Mutating a minibinder against a Ferrovum ribbon-helix-helix protein

The target, a ribbon-helix-helix domain-containing protein from Ferrovum sp., or possibly one domain of it: MNDETNDQVHGMTEKEAVAIALLSDETHSASALAADLANKLWPDEMASDETPHRRRQNLLLAANGIFAKMRTKGLCEGDSATGYRMTEKGRNAKIMQTRPNTDRTAVQRNARLKERLVAGGGVRMSINLDGERVKKLDAIIESGDAETRSDAIRRLIDKGAQSESQS

The starting binder, 89 residues long: MKKIILKNEKGEEVERKYPPEHEKEVEKLILLLKKLGIKDYKEVIYEVFDRMGEPYMPNPEILFRAAYMVLADKSPELAEKLKELWNKI

This is the structural model for those sequences.
């Protein structure tokens, strides 16, 4: 799971902003909160029958971790056994993010990403890949040769460049 | 059900339960946390159970993965050492 876009608004990360919307003044089941959060953060992976069981479990563990970190920040209280409820600090943070002011976090995050890429001489691009190539990338990940589809692509580019220079 | 006394983040003792058939894996985790020099292993195990999000100890694979994630949040180096030791034993 990549955390390089961990920007904060009102003391909350982007993922925490999604999570605080699931909380209220009443205690909610930790397992239900984790499932709801995982479905909101990773809807395609959570919904797909093709997602490996191990991957789905890891997403639920990550969602639970988000609530635990929010508790450390004082935004909620409880634990996995009792469930979670919002604190006064969490309520204030939730109210602040719903003000009619425009949400500038995504714009700021994208600008920071672009700045870092350009500083290194890189580019951000989108490509369309057919299902067969996606399966090949996922096979590289499953074998342990890459951590993500993006990592797999970078490794394949490096390999191809190496072979071309040696011809 | 086996009972274990852990510590929450306020330092309060809390009781958790797990199926007896997973006792070896829980004891293995305790042993490895002690070998890693973690004095507050009861708090770490509390965080591990908290990460799993279940009232019962799940299968051993989930226990390790939760422990790895909890340690990785604190120190990636400790998480990798846990992974090495876990796979040897």
């Amino acid at each position: 799971m990549n955390d390089e876009t961990n920007d904060q608004v009102h003391g909350m990360t982007e993922k925490e902003a999604v999570a605080i919307a699931l909380l209220s003044d009443e205690t909610h089941s930790a397992s239900a909160l984790a499932a709801d959060l995982a479905n909101k953060l990773w809807p395609d992976e959570m919904a797909s029958d093709e997602t490996p069981h191990r991957r789905r479990q890891n997403l639920l563990l990550a969602a639970n971790g988000i609530f635990a970190k929010m508790r450390t920040k004082g935004l909620c209280e409880g634990d996995s056994a009792t469930g979670y409820r919002m604190t006064e600090k969490g309520r204030n943070a939730k109210i602040m993010q719903t003000r009619p002011n425009t949400d500038r976090t995504a714009v700021q995050r994208n600008a920071r990403l672009k700045e870092r890429l350009v500083a290194g001489g890189g580019v951000r691009m989108s490509i369309n890949l057919d299902g067969e190539r996606v399966k090949k990338l996922d096979a590289i990940i499953e074998s342990g040769d890459a951590e993500t589809r993006s990592d797999a692509i970078r490794r394949l580019i490096d390999k191809g460049a190496q072979s071309e220079s040696q011809s | 059900m086996k009972k274990i006394i852990l510590k929450n983040e306020k330092g309060e003792e809390v009781e958790r339960k797990y199926p007896p058939e997973h006792e070896k894996e829980v004891e293995k985790l305790i042993l490895l946390l002690k070998k890693l020099g973690i004095k507050d292993y009861k708090e770490v195990i509390y965080e591990v159970f908290d990460r799993m999000g279940e009232p019962y100890m799940p299968n051993p694979e989930i226990l390790f993965r939760a422990a790895y994630m909890v340690l990785a949040d604190k120190s990636p180096e400790l998480a990798e050492k846990l992974k090495e030791l876990w796979n040897k034993i």

The site on the target spans helical residues S31, R54, Q57, N58, L60, L61, N64, G65, A68, K69, R71 and T72, and loop residues G78, D79, S80, A81 and Y84. The binder faces it mainly with helices 2 and 3. All structures and binding outcomes here are computed, and none is measured. Each step mutates the incumbent, the best design so far, and is judged against it.

Step 1. In binder helix 2, R51 lies against target L61, N64 and G65, and its backbone hydrogen-bonds to N64. What does R51→D do?

Result: Predicted binding is much weaker, and the variant cannot be placed reliably on the target. Aspartate is probably too short and polar to cover the surface that arginine does.

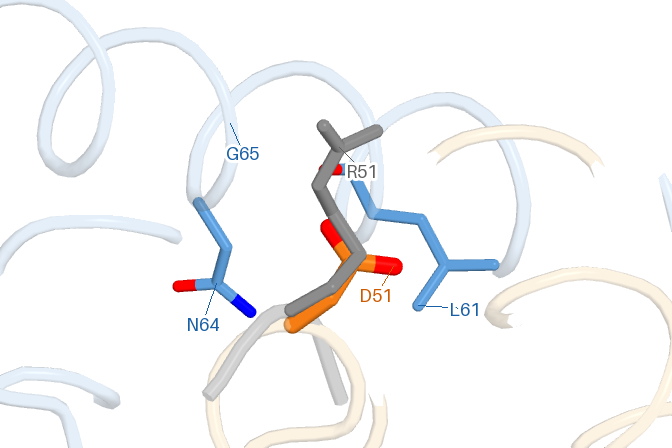
R51→D overlaid on the earlier pose near target L61, N64 and G65, with the old side chain gray, the new one orange and target residues blue. Dashes in these pictures mark polar contacts in a single prediction; a bond that most other predictions lack is treated as absent in the text.

Step 2. Also in helix 2, F49 only grazes target S80. How does F49→M/R51→K fare, with lysine taking arginine's place against L61, N64 and G65?

Result: This is a far poorer predicted binder, with no dependable pose. Keeping the positive charge at 51 is not enough here, though the loss of the F49 ring could be responsible.

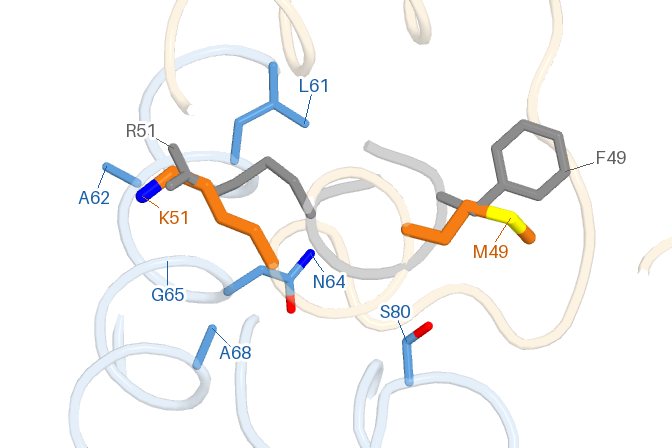
F49→M/R51→K overlaid on the earlier pose, with target L61, N64, G65 and S80.

Step 3. Neither K42 in helix 2 nor I89 at the binder's end keeps contact with the target. What follows from K42→L/I89→V?

Result: The variant is a better predicted binder and becomes the incumbent. The new residues also stay clear of the target, so contacts do not explain the gain, and neither mutation can be credited alone.

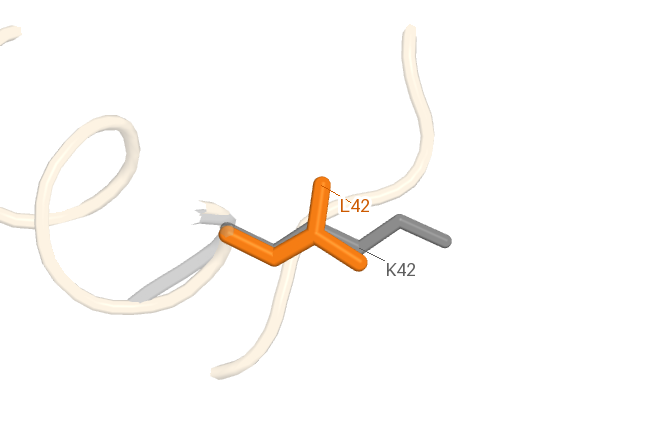
K42→L, with the old binder overlaid on the new pose and no target residue near enough to draw.

Step 4. R65 in binder helix 3 hydrogen-bonds to target Q57 and N58 and rests against R54, despite their shared charge. What is the effect of R65→H?

Result: Predicted binding becomes much weaker. Histidine keeps only the hydrogen bond to N58, and binder R51 loses touch with the side of N64. The shorter ring likely cannot span the polar groups that arginine links.

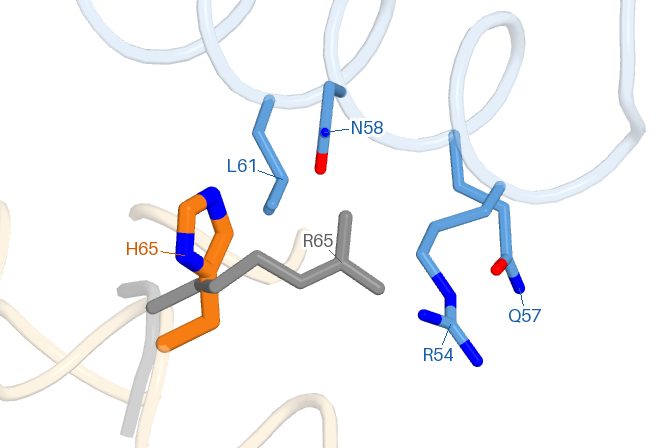
R65→H among target R54, Q57, N58 and L61.

Step 5. L36 in helix 1 and L63 in helix 3 make no lasting contact with the target. Where does L36→M/L63→V lead?

Result: Predicted binding is stronger, and both mutations carry forward. Neither new residue engages the target, but other contacts change. Binder R16 trades its salt bridge with D79 for a hydrogen bond to S80 and contact with A81, M57 meets target Q57, and R51 stops leaning on N64. A small adjustment within the binder may be the cause.

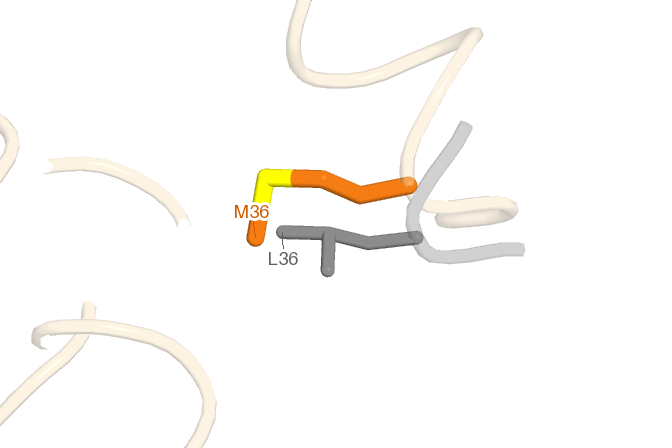
L36→M, with no target residue within drawing range.

Step 6. D50 in helix 2 forms a salt bridge with target R71 and hydrogen-bonds to the side chain and backbone of S80, close to the like-charged D79. M69 in helix 3 sits against target N58 and L61. What comes of D50→H/M69→F?

Result: A much poorer predicted binder emerges, and its placement is uncertain. Histidine gives up the charge that pairs with R71, while phenylalanine puts a rigid ring where a flexible chain fitted. Either could account for the drop.

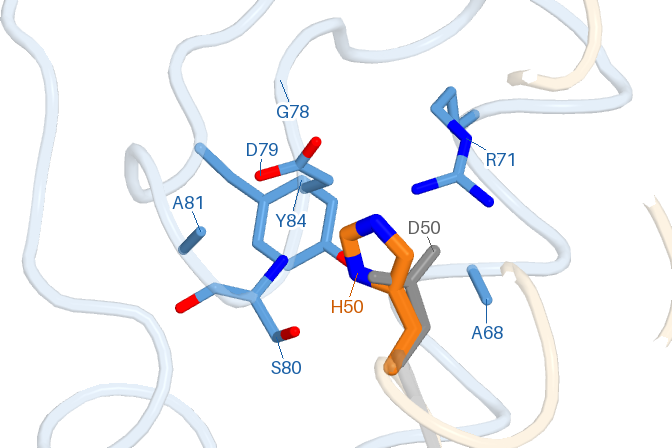
D50→H overlaid on the earlier pose, with target R71, D79, S80 and Y84.

Step 7. Y56, in a binder loop, has no persistent contact with the target. What happens when Y56→F removes its hydroxyl?

Result: This is a better predicted binder and the new incumbent. F56 does not engage the target either, so the effect is presumably indirect, perhaps through the loop's shape. Binder R16 regains its salt bridge with D79 and E54 settles against S80, while R51 nears the like-charged K69 and E61 loses its salt bridge with target R54.

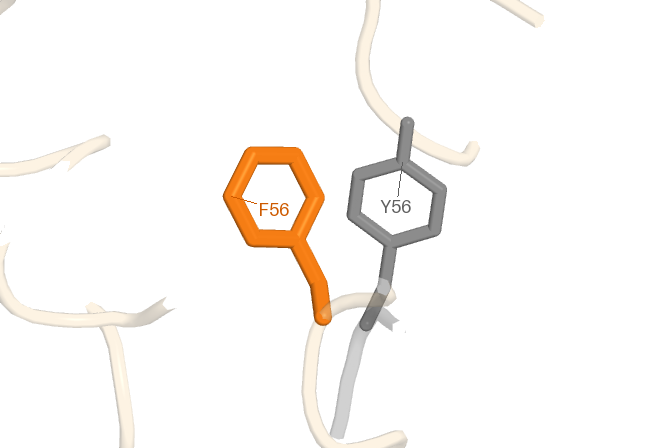
Y56→F, with no target residue close enough to show.

Step 8. Binder D50 holds target R71 and S80, and loop residue N59 hydrogen-bonds to target Q57. How does D50→G/N59→Q compare?

Result: Predicted binding is far weaker, with no trustworthy pose. Glycine removes the carboxylate and may loosen helix 2, although the longer amide at 59 could also fit badly.

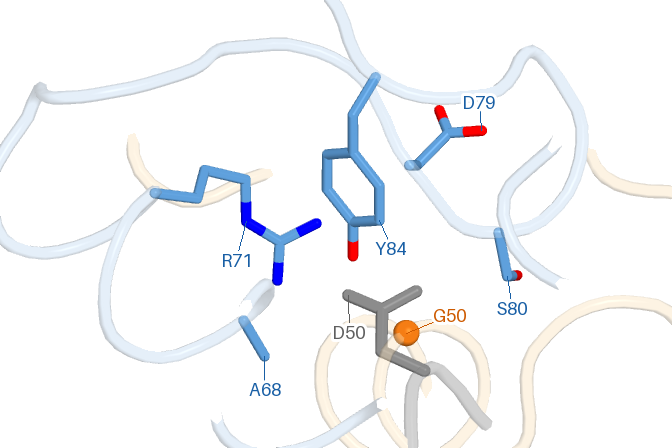
D50→G beside target R71, D79, S80 and Y84.

Step 9. Y46 in helix 2 rests against target D79 and hydrogen-bonds to it, while loop residue P55 just brushes target S31. What does Y46→F/P55→I bring?

Result: The pair makes a much poorer predicted binder. F46 only skims R71 and D79, and binder R16 loses its hydrogen bond to S80. There are additions too: I55 lies against L60 and L61, E54 hydrogen-bonds to S31, and E61 pairs with target R54 again. The missing hydroxyl may outweigh these, or replacing proline may disturb the loop.

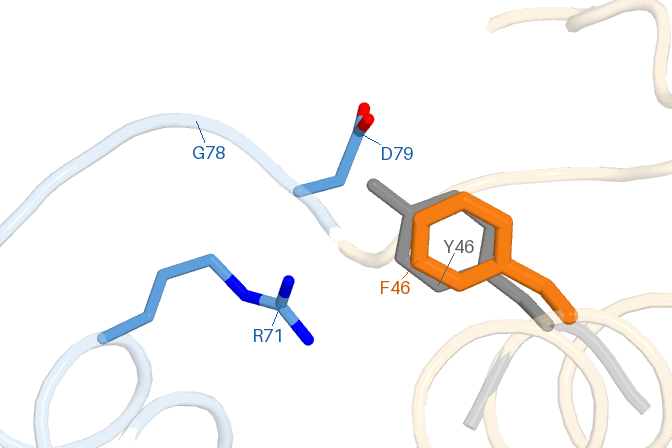
Y46→F near target R71, G78 and D79.

Step 10. Binder R51 now covers target L61 and G65, near K69, with its backbone bonded to N64. Loop residue E54 lies against S80 and A81. How does R51→Y/E54→Q turn out?

Result: Predicted binding is weaker. Y51 keeps the backbone bond and touches G65 and A68, but leaves L61, while Q54 retains the old contacts. Binder E9 loses a hydrogen bond to T72 and R16 lets go of S80 and A81, though E61 regains target R54. A large ring may partly replace arginine's surface, which would fit the milder loss than with aspartate or lysine.

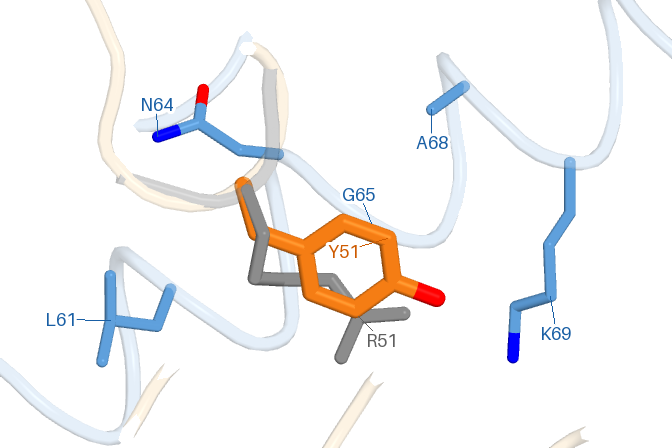
R51→Y with target L61, N64, G65, A68 and K69, the old binder overlaid on the new pose.

Step 11. Binder Y46 hydrogen-bonds to target D79, and D50 links R71 with S80. What is the outcome of Y46→H/D50→Q?

Result: Here predicted binding is much weaker, and the binder shifts on the target. H46 falls out of contact. Q50 still hydrogen-bonds to S80 but has no salt bridge with R71. Binder R16 also loses D79 and A81, and E9 its bond to T72. Hydrogen bonds to S80 alone seem insufficient to hold this region.

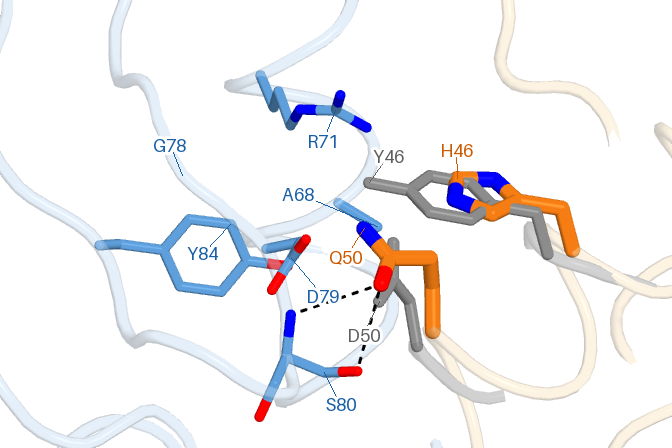
Y46→H/D50→Q around target R71, D79, S80 and Y84.

Step 12. In helix 3, I62 nestles against target Q57 and L61. R65 hydrogen-bonds to Q57, N58 and the backbone of the like-charged R54. What does I62→T/R65→E do?

Result: It yields a far poorer predicted binder. E65 forms a salt bridge with R54 but loses arginine's hydrogen bonds, and T62 hardly reaches Q57. The charge pairing apparently cannot make up for the lost bonds and nonpolar contact.

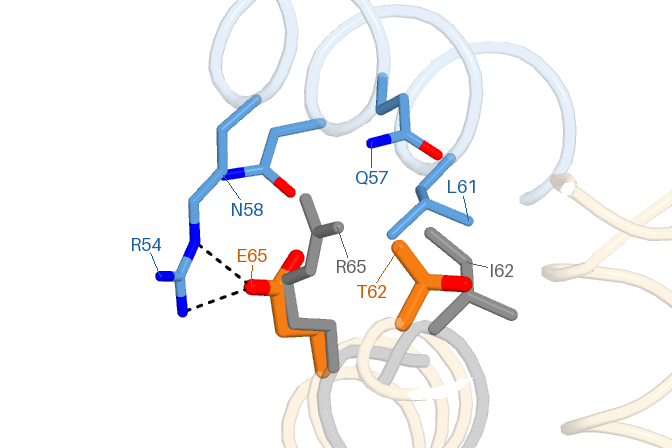
I62→T/R65→E facing target R54, Q57, N58 and L61.

Step 13. With binder R65 again the link to target R54, Q57 and N58, how does R65→Y perform?

Result: Predicted binding is much weaker, and no pose can be trusted. Like histidine and glutamate, tyrosine presumably lacks arginine's combination of flexible reach and multiple hydrogen-bond donors.

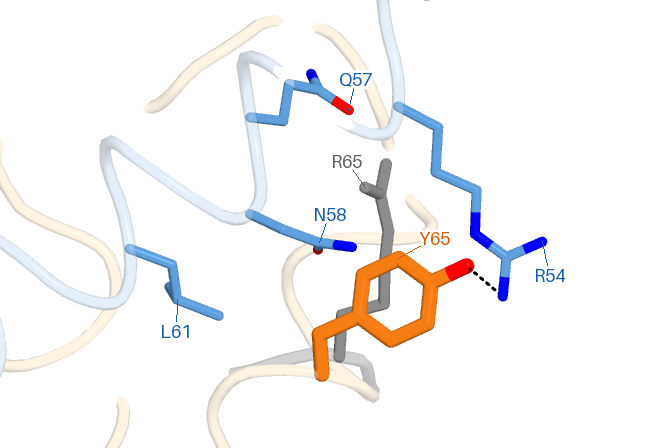
R65→Y next to target R54, Q57, N58 and L61.

Step 14. R16 in binder strand 2 pairs with target D79, hydrogen-bonds to S80 and touches A81. I62 lies against Q57 and L61. What follows from R16→K/I62→R?

Result: The variant is a much poorer predicted binder with an unresolved pose. Lysine may not bridge D79 and S80 as arginine does, and a long charged chain at 62 may suit L61 badly. The two effects cannot be separated.

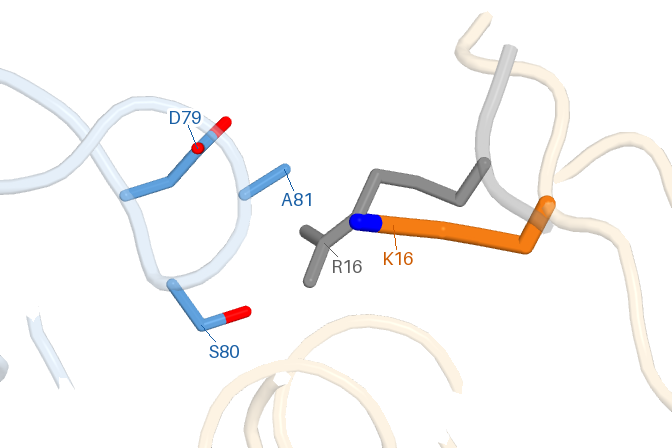
R16→K by target D79, S80 and A81.

Step 15. In helix 3, A66 has only a glancing contact with target L61, and D73 forms a salt bridge with target K69. What is the effect of A66→V/D73→V?

Result: Far weaker binding is predicted, without a reliable pose. Valine cannot pair with K69 and may crowd position 66. Its branched side chain also tends to suit helices poorly.

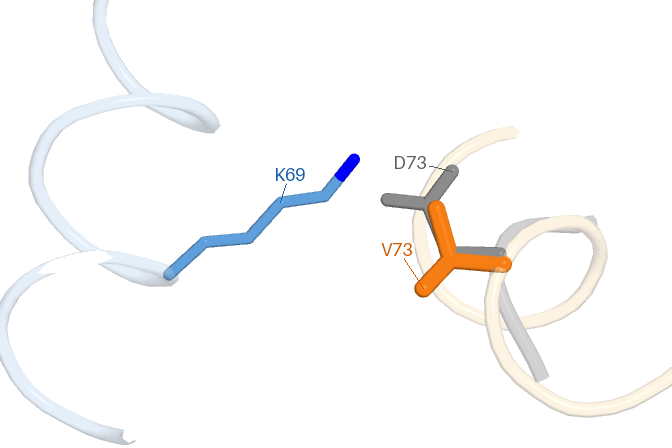
D73→V overlaid on the earlier pose, beside target K69.

Step 16. Binder D50 engages target R71 and S80, and M69 fits against N58 and L61. How does D50→V/M69→L fare?

Result: This is a much poorer predicted binder, and its position on the target is unclear. Valine can supply neither a salt bridge nor side-chain hydrogen bonds. That is a plausible cause, but leucine's branched shape could contribute.

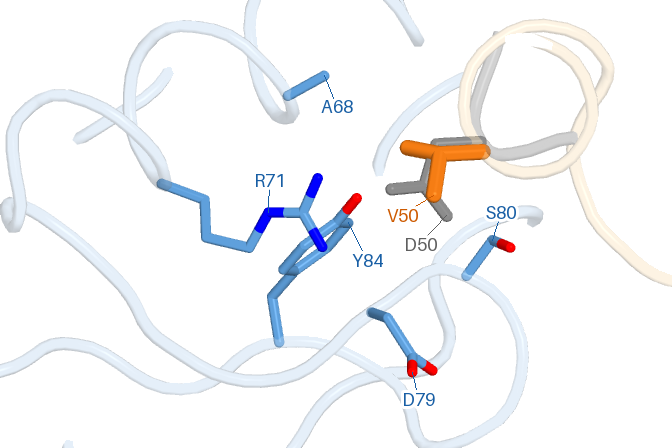
D50→V among target R71, D79, S80 and Y84.

Step 17. E9, in a binder loop, forms a salt bridge with target R71 and a hydrogen bond to T72, while Y46 bonds to D79. What comes of E9→L/Y46→W?

Result: Predicted binding is weaker. L9 still touches R71 and W46 still touches D79, but their polar bonds are gone. Binder R16 loses D79, S80 and A81, while D50 gains a backbone bond to S80 and E61 pairs with target R54. Bulk seems to preserve some of the fit without replacing the polar links.

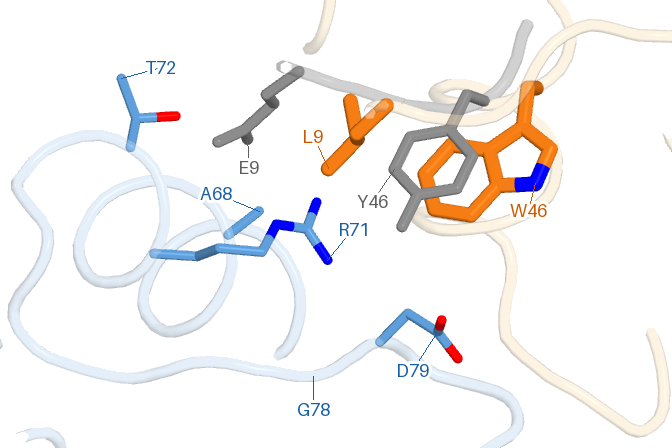
E9→L/Y46→W with target R71, T72 and D79.

The best design is the incumbent from step 7, carrying L36→M/K42→L/Y56→F/L63→V/I89→V. It is a much better predicted binder than the start, and its interface is modelled with confidence. Its sequence: MKKIILKNEKGEEVERKYPPEHEKEVEKLILLLKKMGIKDYLEVIYEVFDRMGEPFMPNPEIVFRAAYMVLADKSPELAEKLKELWNKV

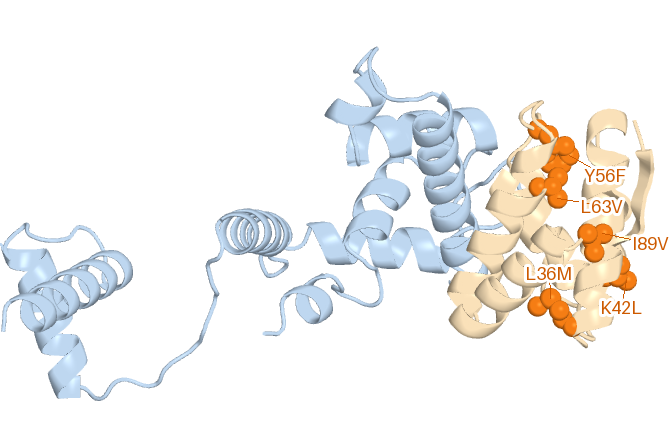
The whole final complex, with the target pale blue, the binder pale orange and side chains that differ from the start as orange spheres.

For this target, the predictions favor keeping the contacting side chains and adjusting those behind them, since every gain comes from positions without lasting target contact. The clearest preferences, each backed by a single mutation, are binder R65 for hydrogen bonds to target R54, Q57 and N58, and R51 as a long side chain across L61 and G65.

The other preferences rest on paired mutations and are less certain. Around target R71 and the D79–A81 loop, the predictions favor acids at binder 9 and 50, a tyrosine hydroxyl at 46 and arginine at 16. Every variant without D50 is a much poorer predicted binder. Along target Q57, N58 and L61, they favor nonpolar I62 and flexible M69, with small A66 nearby and an acid at 73 facing K69.

The predictions argue against rings at 65, a short acid at 51 and nonpolar replacements for residues that form salt bridges. They also caution against judging by charge alone: binder R65, D50 and R51 all sit near like charges in the best design, and the E61 salt bridge with target R54, which that design lacks, returns only in poorer predicted binders.